# Mutating a nanobody against L-rhamnose mutarotase

L-rhamnose mutarotase is a bacterial enzyme that interconverts the alpha and beta forms of the sugar rhamnose. The site in this design run was mostly helical, with charged and hydrophobic side chains lying close together. The binder was a 116-residue nanobody.

Target sequence: MKCRMFSAFRLKPESVPEYVRLHQQVWPELLQVYREAGITQISCFLNGCDVVVYSEYEQEVYQQAKESLSHNSIELRWQALMQTLRDPYFQVLRFEEIFHMSALEGNL

Starting nanobody: EVQLQASGGGLVQAGGSLRLSCAASRSLDDFPWMGWYRQAPGKQRELVASITLNGKLNYPDSVKGRFAISRDNAENTVYLQMNSLKPEDTAVYYCNTLDRRARDFWGQGTQVTVSS

Here is the predicted structure of the unmutated complex.
Amino acid sequence: MKCRMFSAFRLKPESVPEYVRLHQQVWPELLQVYREAGITQISCFLNGCDVVVYSEYEQEVYQQAKESLSHNSIELRWQALMQTLRDPYFQVLRFEEIFHMSALEGNL
Amino acid sequence: EVQLQASGGGLVQAGGSLRLSCAASRSLDDFPWMGWYRQAPGKQRELVASITLNGKLNYPDSVKGRFAISRDNAENTVYLQMNSLKPEDTAVYYCNTLDRRARDFWGQGTQVTVSS
Repeated sequence: MKCRMFSAFRLKPESVPEYVRLHQQVWPELLQVYREAGITQISCFLNGCDVVVYSEYEQEVYQQAKESLSHNSIELRWQALMQTLRDPYFQVLRFEEIFHMSALEGNL
Repeated sequence: EVQLQASGGGLVQAGGSLRLSCAASRSLDDFPWMGWYRQAPGKQRELVASITLNGKLNYPDSVKGRFAISRDNAENTVYLQMNSLKPEDTAVYYCNTLDRRARDFWGQGTQVTVSS
């Protein structure tokens, strides 16, 4: 079952250039870790210091992979780096999906 | 340039303890992530402990409750306290850091040998 997730957070103003630079060349090995965990799409959007992240994942694969991902050294290193760029006083916002439409689904 | 000097390895009997040290040539505030890995002959290198700037800790189940990572910012040193050592803990231990520019730095290994 494909699921969608949307979250938002804020960067320290001085960290915005480095955040952008790091996302121009996300580590290939990290992307492979995410694919194996069932994550099929990730988009990061920026406005000023505000970041929104959209992702899609295969629920069953992701549920099986969550524990391994939480201990994966590549993921841990990336998240530790990202933590230094975020505003520590801004709580990450998570959103409930209230509408979805897909024009790409087959109508057969 | 970052230099990492790992030390504290040696021979110890099963059930014993060792403390590994990793001295960095720069302030530990430069490193969002600091970790200890080990590699036994014929095996892949594995993470055994990590600590972040904000103090988040991670341990695999194989060492959880027995190993503790810590840091001393005044000495620019990261420690791995290893207790209740088992022969299966025999390996070369490596410290590793990641700086704020996502650059990797590795110390030389220190041998830990646990006799039965």

All structures and changes in binding described here were computed, not measured. In each trial, a script mutated the parent sequence, meaning the best nanobody so far, and the variant was compared with that parent. Numbering runs sequentially along each chain and follows no antibody scheme.

## Trial 1: asparagine 58 to aspartate, alanine 102 to glycine

The nanobody's Asn58, in CDR2, hydrogen-bonded to the target's His71 and packed against its Leu76. Ala102, in CDR3, rested on the target's Trp27.

The variant gained predicted affinity and became the parent sequence. Asp58 kept its predecessor's contacts and also packed against His71, while Gly102 only grazed the target's Trp27 and Leu81. Next door, the nanobody's Arg101 began packing on the target's Glu18. A carboxylate may suit the histidine, or glycine may have let CDR3 settle, but the two effects could not be separated.

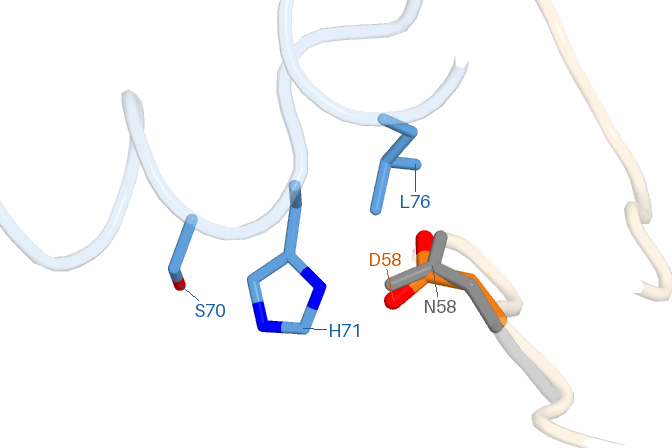
Asparagine 58 to aspartate near the target's Ser70, His71 and Leu76, with the old side chain gray, the new one orange and target residues blue. These views use one predicted model apiece and draw its polar contacts as dashes; the text goes by what most predictions agree on, which may be fewer bonds.

## Trial 2: aspartate 58 to asparagine, aspartate 99 to leucine

Asp58 engaged the target's His71 and Leu76, while Asp99 in CDR3 only brushed its Leu81.

According to the model, this pair likely diminished binding greatly, and the parent stayed. No reliable pose emerged. Since the starting nanobody had docked with Asn58, suspicion fell on Leu99, though it was not tested alone.

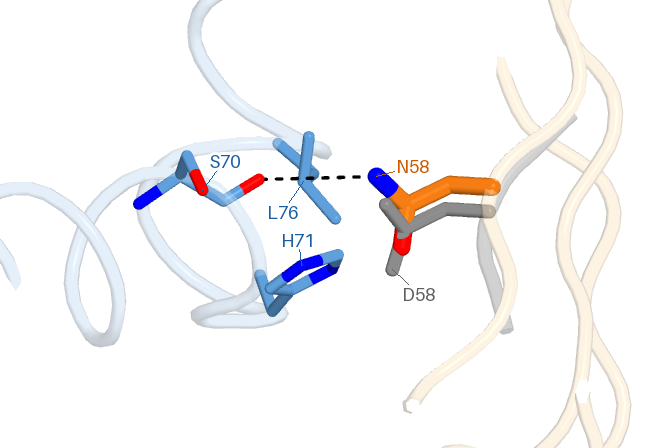
Aspartate 58 to asparagine beside the target's Ser70, His71 and Leu76.

## Trial 3: tryptophan 33 to phenylalanine, leucine 53 to serine

Trp33 in CDR1 lay against the target's Leu76, Arg77 and Ala80. Leu53 in CDR2 hardly reached its Thr84.

Predicted binding went up relative to the parent, and both mutations were carried forward. Phe33 covered the same residues, and Ser53 remained peripheral. The contacts did not explain the gain, though a smaller ring may fit this helix more comfortably.

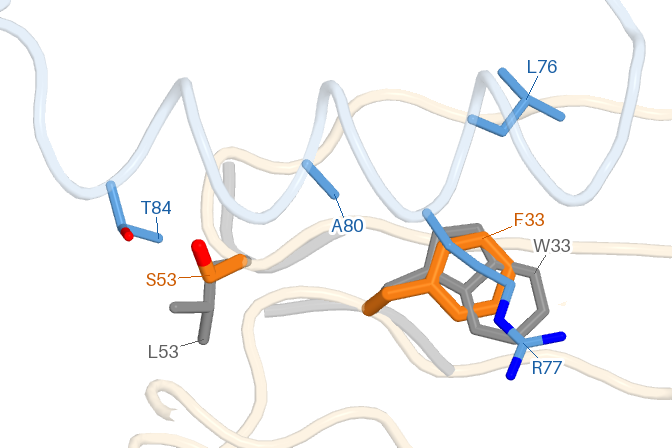
Tryptophan 33 to phenylalanine and leucine 53 to serine, with the target's Leu76, Arg77, Ala80 and Thr84.

## Trial 4: serine 50 to phenylalanine, leucine 98 to methionine, arginine 101 to isoleucine

Ser50 in CDR2 skimmed the target's Leu76, and Leu98 in CDR3 packed on its Trp27 and Arg77. Arg101 lay against the target's Glu18 and Arg21, forming a salt bridge with the first and a backbone hydrogen bond with the second, despite that arginine's like charge.

These mutations were expected to weaken binding severely and were dropped. The model could not place the variant with confidence. Isoleucine cannot form the salt bridge, but a bulky Phe50 or the more flexible Met98 may also have contributed.

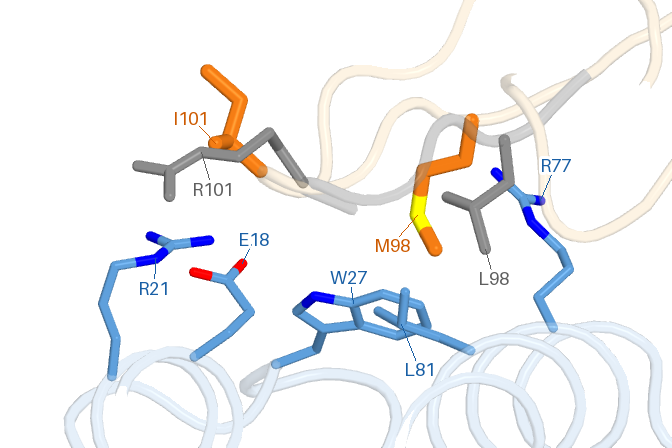
Arginine 101 to isoleucine and leucine 98 to methionine, overlaid on the parent's pose near the target's Glu18, Arg21, Trp27, Arg77 and Leu81.

## Trial 5: asparagine 96 to threonine, aspartate 99 to leucine, aspartate 104 to phenylalanine

Within CDR3, Asn96 sat at the fringe of the target's Arg77, Asp99 brushed its Leu81, and Asp104 formed a salt bridge with Arg77.

After these mutations, predicted affinity was much lower, so the parent stood. The docking was uncertain. Removing two negative charges may have made the loop a poorer match for the target's arginine.

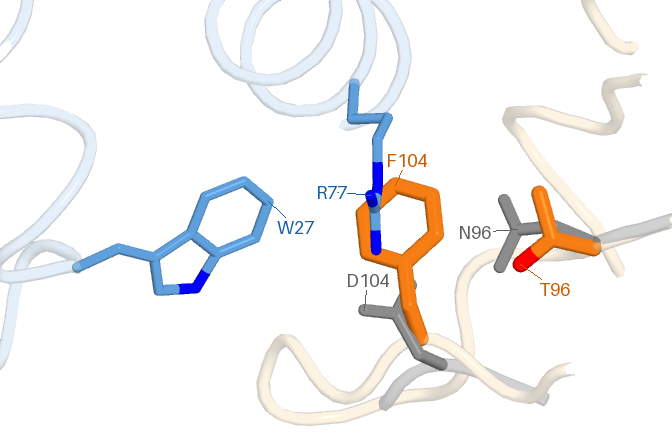
Aspartate 104 to phenylalanine and asparagine 96 to threonine, overlaid on the parent's pose by the target's Trp27 and Arg77.

## Trial 6: serine 50 to aspartate, aspartate 58 to tyrosine, aspartate 99 to serine

Ser50 and Asp99 had only glancing contact with the target, at Leu76 and Leu81 respectively. Asp58 held the hydrogen bond to its His71.

The variant suffered a large loss of predicted affinity and was discarded. It had no dependable pose. Tyrosine may have been too large beside His71, and Asp50 would have brought a charge near the hydrophobic Leu76.

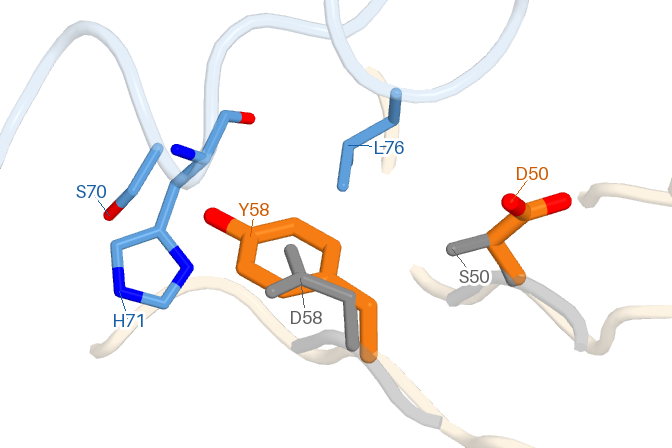
Aspartate 58 to tyrosine and serine 50 to aspartate, overlaid on the parent's pose near the target's Ser70, His71 and Leu76.

## Trial 7: serine 53 to leucine, arginine 101 to tyrosine, aspartate 104 to glutamate

Ser53 grazed the target's Thr84. Arg101 and Asp104 made salt bridges to its Glu18 and Arg77, respectively.

The model indicated that binding likely fell sharply, and the parent was kept. Leu53 stayed marginal, and Glu104 retained the bridge while packing on Arg77. Tyr101, however, scarcely reached the target's Glu18 and Leu22. Losing the arginine's interactions seemed the likeliest cause.

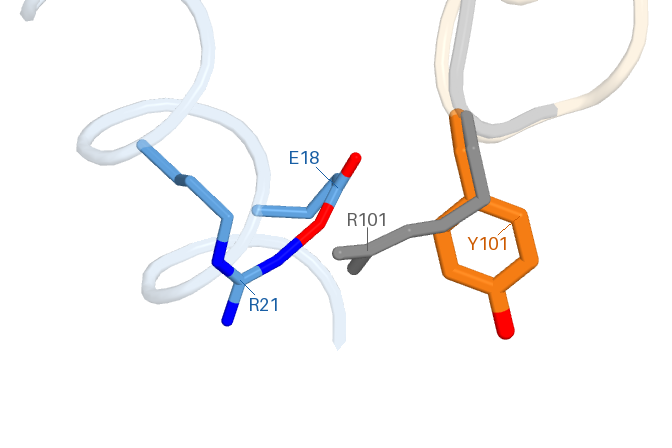
Arginine 101 to tyrosine beside the target's Glu18 and Arg21.

## Trial 8: aspartate 30 to serine, aspartate 104 to leucine

Asp30 in CDR1 had no consistent contact with the target, whereas Asp104 paired with its Arg77.

Predicted binding was far down on the parent, and neither mutation was retained. Ser30 made no steady contact either. Leu104 packed against Arg77 but could not balance its charge, which plausibly left that arginine short of an acidic partner.

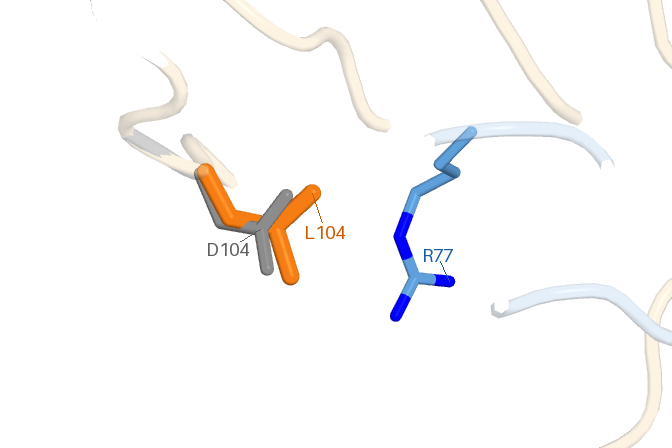
Aspartate 104 to leucine next to the target's Arg77.

## Trial 9: arginine 100 to glutamate, arginine 101 to histidine, glycine 102 to methionine

In CDR3, Arg100 lightly touched the target's Glu18, Leu81 and Thr84. Arg101 bridged to Glu18, and Gly102 skirted the target's Trp27 and Leu81.

This set was expected to weaken binding greatly and was set aside. No convincing complex formed in the model. Trading two arginines for an acid and a mostly neutral histidine probably suited Glu18 poorly, and methionine may have crowded the loop.

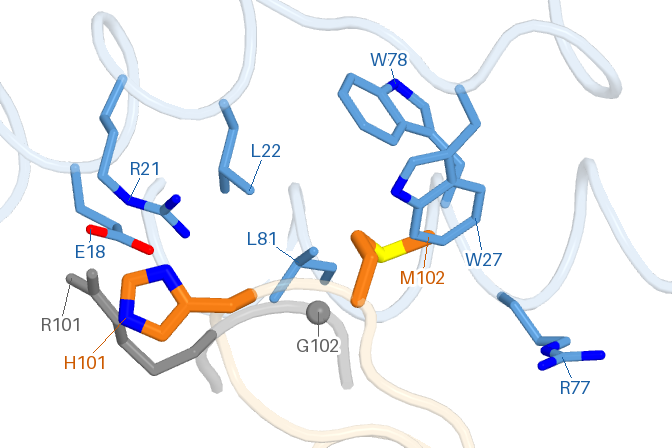
Arginine 101 to histidine and glycine 102 to methionine, overlaid on the parent's pose with target residues including Glu18, Arg21, Trp27 and Leu81.

## Trial 10: phenylalanine 33 to proline, leucine 98 to proline, arginine 101 to histidine

Phe33 covered the target's Leu76, Arg77 and Ala80, Leu98 met its Trp27 and Arg77, and Arg101 engaged its Glu18 and Arg21.

With these mutations, computed affinity was far lower, leaving the parent in place. The pose was unresolved. Three contact residues had changed at once, and the prolines may also have distorted their loops.

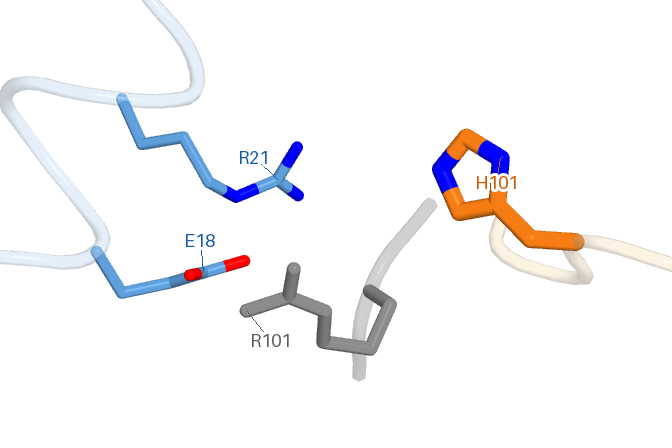
Arginine 101 to histidine, overlaid on the parent's pose beside the target's Glu18 and Arg21.

## Trial 11: aspartate 58 to isoleucine, aspartate 104 to glutamate

Asp58 hydrogen-bonded to the target's His71 and packed on both it and Leu76. Asp104 was paired with the target's Arg77.

The variant showed a steep loss in predicted affinity and was not kept. Glu104 preserved the salt bridge, but Ile58 touched only Leu76, and the nanobody's Arg101 stopped packing on the target's Glu18. Hydrophobic contact apparently could not replace the bond to His71, although the longer Glu104 may have shifted CDR3 too.

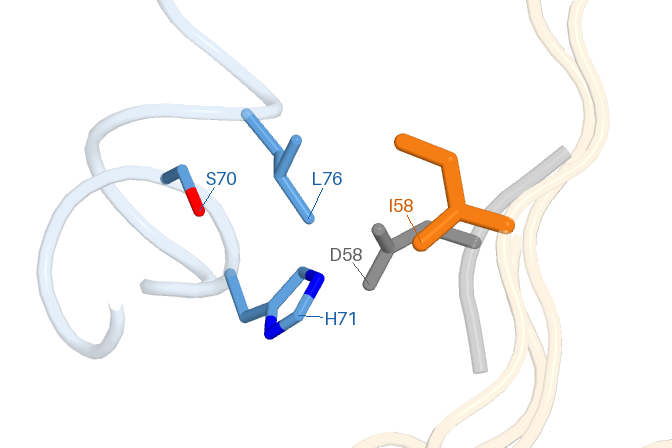
Aspartate 58 to isoleucine near the target's Ser70, His71 and Leu76.

## Trial 12: proline 32 to valine, asparagine 96 to aspartate, aspartate 104 to leucine

Pro32 in CDR1 packed on the target's Ala80, Leu81 and Thr84. Asn96 barely reached its Arg77, with which Asp104 formed a salt bridge.

From what the model said, these mutations likely enhanced binding, and the variant became the parent sequence. Val32 kept the proline's contacts. Asp96 took over the salt bridge to Arg77, while Leu104 packed against the same arginine. Leu104 had accompanied a large predicted loss in trial 8, so it may be useful only when another residue supplies the acid. Valine's share of the gain remained unknown.

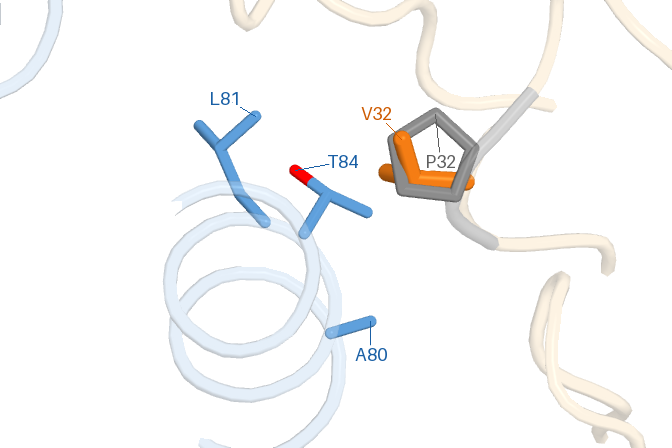
Proline 32 to valine against the target's Ala80, Leu81 and Thr84.

## Trial 13: phenylalanine 33 to leucine, tyrosine 59 to arginine

Phe33 sat on the target's Leu76, Arg77 and Ala80, and Tyr59 in CDR2 just brushed its His71.

Modelled binding dropped far below that of the parent, which was retained. Leu33 reached the same residues, but Arg59 found no stable contact, and the nanobody's Thr52 lost its packing on the target's Ala80. A flat ring may fill this surface better than leucine, or Arg59 may have unsettled CDR2.

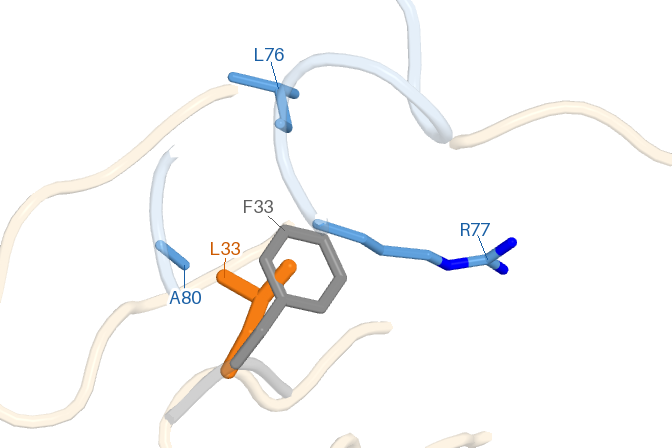
Phenylalanine 33 to leucine with the target's Leu76, Arg77 and Ala80.

## Trial 14: valine 32 to isoleucine, aspartate 58 to serine, arginine 100 to threonine

Val32 rested on the target's Ala80, Leu81 and Thr84, and Asp58 bonded to its His71. Arg100 lay loosely by the target's Glu18, Leu81 and Thr84.

The combination was expected to weaken binding substantially and went no further. Its placement was unreliable. Serine may have been too short to hold His71, or isoleucine too large for the valine's space.

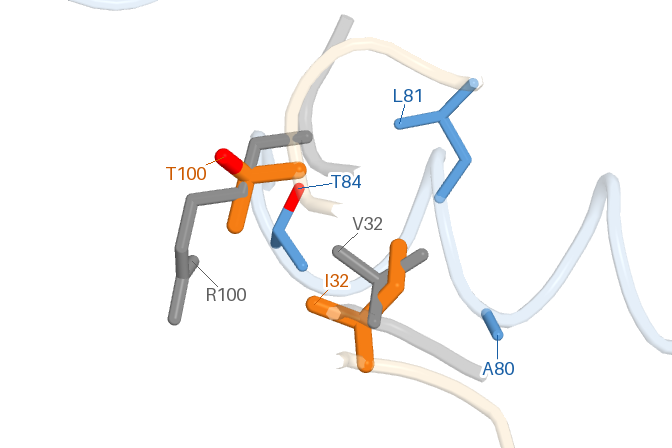
Valine 32 to isoleucine and arginine 100 to threonine near the target's Ala80, Leu81 and Thr84.

## Trial 15: asparagine 54 to lysine, leucine 98 to alanine

Asn54 in CDR2 grazed the target's Gln83, while Leu98 packed against its Trp27 and Arg77.

After this pair, predicted affinity was much lower, and the parent remained. The model settled on no trustworthy pose. Alanine probably left a gap beside Trp27, though an effect of Lys54 could not be excluded.

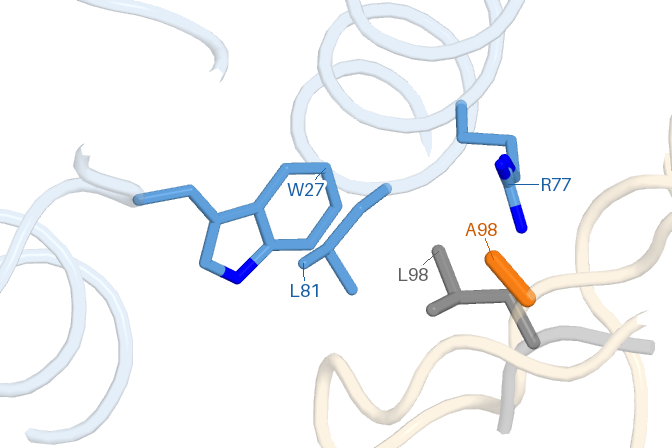
Leucine 98 to alanine beside the target's Trp27, Arg77 and Leu81.

## Trial 16: serine 50 to lysine, aspartate 58 to lysine, tyrosine 59 to proline

Ser50 skimmed the target's Leu76, Asp58 engaged its His71 and Leu76, and Tyr59 lightly touched His71.

The variant had a large predicted loss of affinity and was rejected. It could not be docked confidently. The lysines added positive charge facing a helix that carries Arg77, and proline may have disrupted the nanobody's strand.

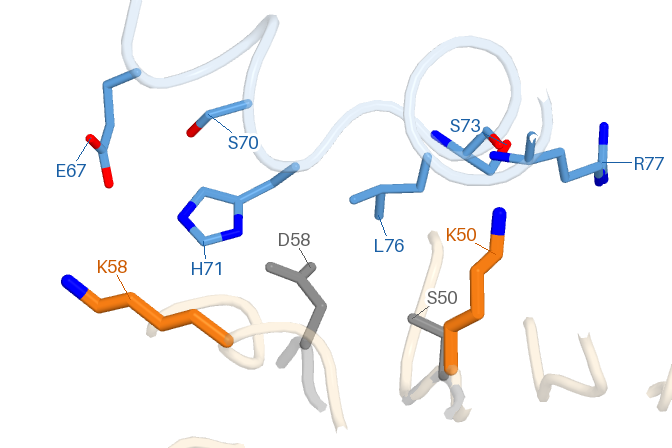
Aspartate 58 to lysine and serine 50 to lysine, overlaid on the parent's pose with target residues including His71, Leu76 and Arg77.

## The resulting nanobody

The best design came from trial 12 and carried Val32, Phe33, Ser53, Asp58, Asp96, Gly102 and Leu104. It had a confidently modelled interface and was predicted to bind far better than the starting nanobody.

Final nanobody: EVQLQASGGGLVQAGGSLRLSCAASRSLDDFVFMGWYRQAPGKQRELVASITSNGKLDYPDSVKGRFAISRDNAENTVYLQMNSLKPEDTAVYYCDTLDRRGRLFWGQGTQVTVSS

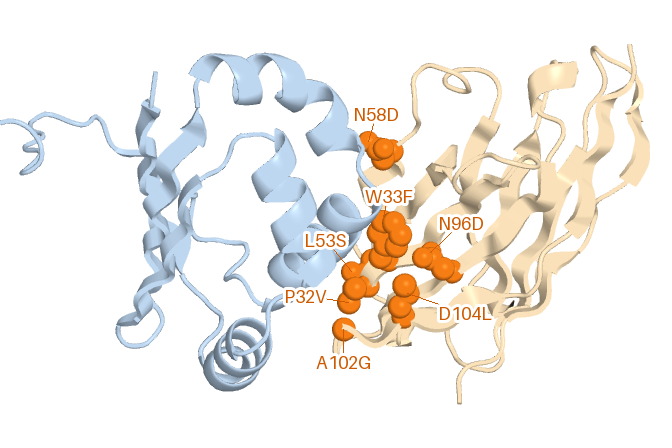
The final complex, with the target pale blue, the nanobody pale orange and side chains that differ from the start as orange spheres.

## What this target wants from a binder

The predictions favored surrounding the target's Arg77 with both charge and packing. In the best design, Asp96 supplied the salt bridge, framework Tyr37 added a hydrogen bond, and Phe33, Leu98 and Leu104 lay against it.

Nearby, they favored hydrophobic side chains of suitable size: valine at 32 for the target's Ala80, Leu81 and Thr84, an aromatic ring at 33 for its Leu76 and Ala80, and leucine at 98 for its Trp27. The nanobody's Thr52 also covered Ala80, and its Tyr37 and Leu47 met the target's Ser73. The preferred polar anchors were aspartate at 58 for the target's His71 and arginine at 101 for its Glu18 and Arg21.

The predictions argued against leaving Arg77 without an acid, replacing Arg101 or Leu98, and putting a hydrophobic or positive side chain at 58. Variants that changed Ser50 or Asp99 also fared poorly, despite the light contacts of those residues. Because every trial combined mutations, these preferences remain inferences about each position.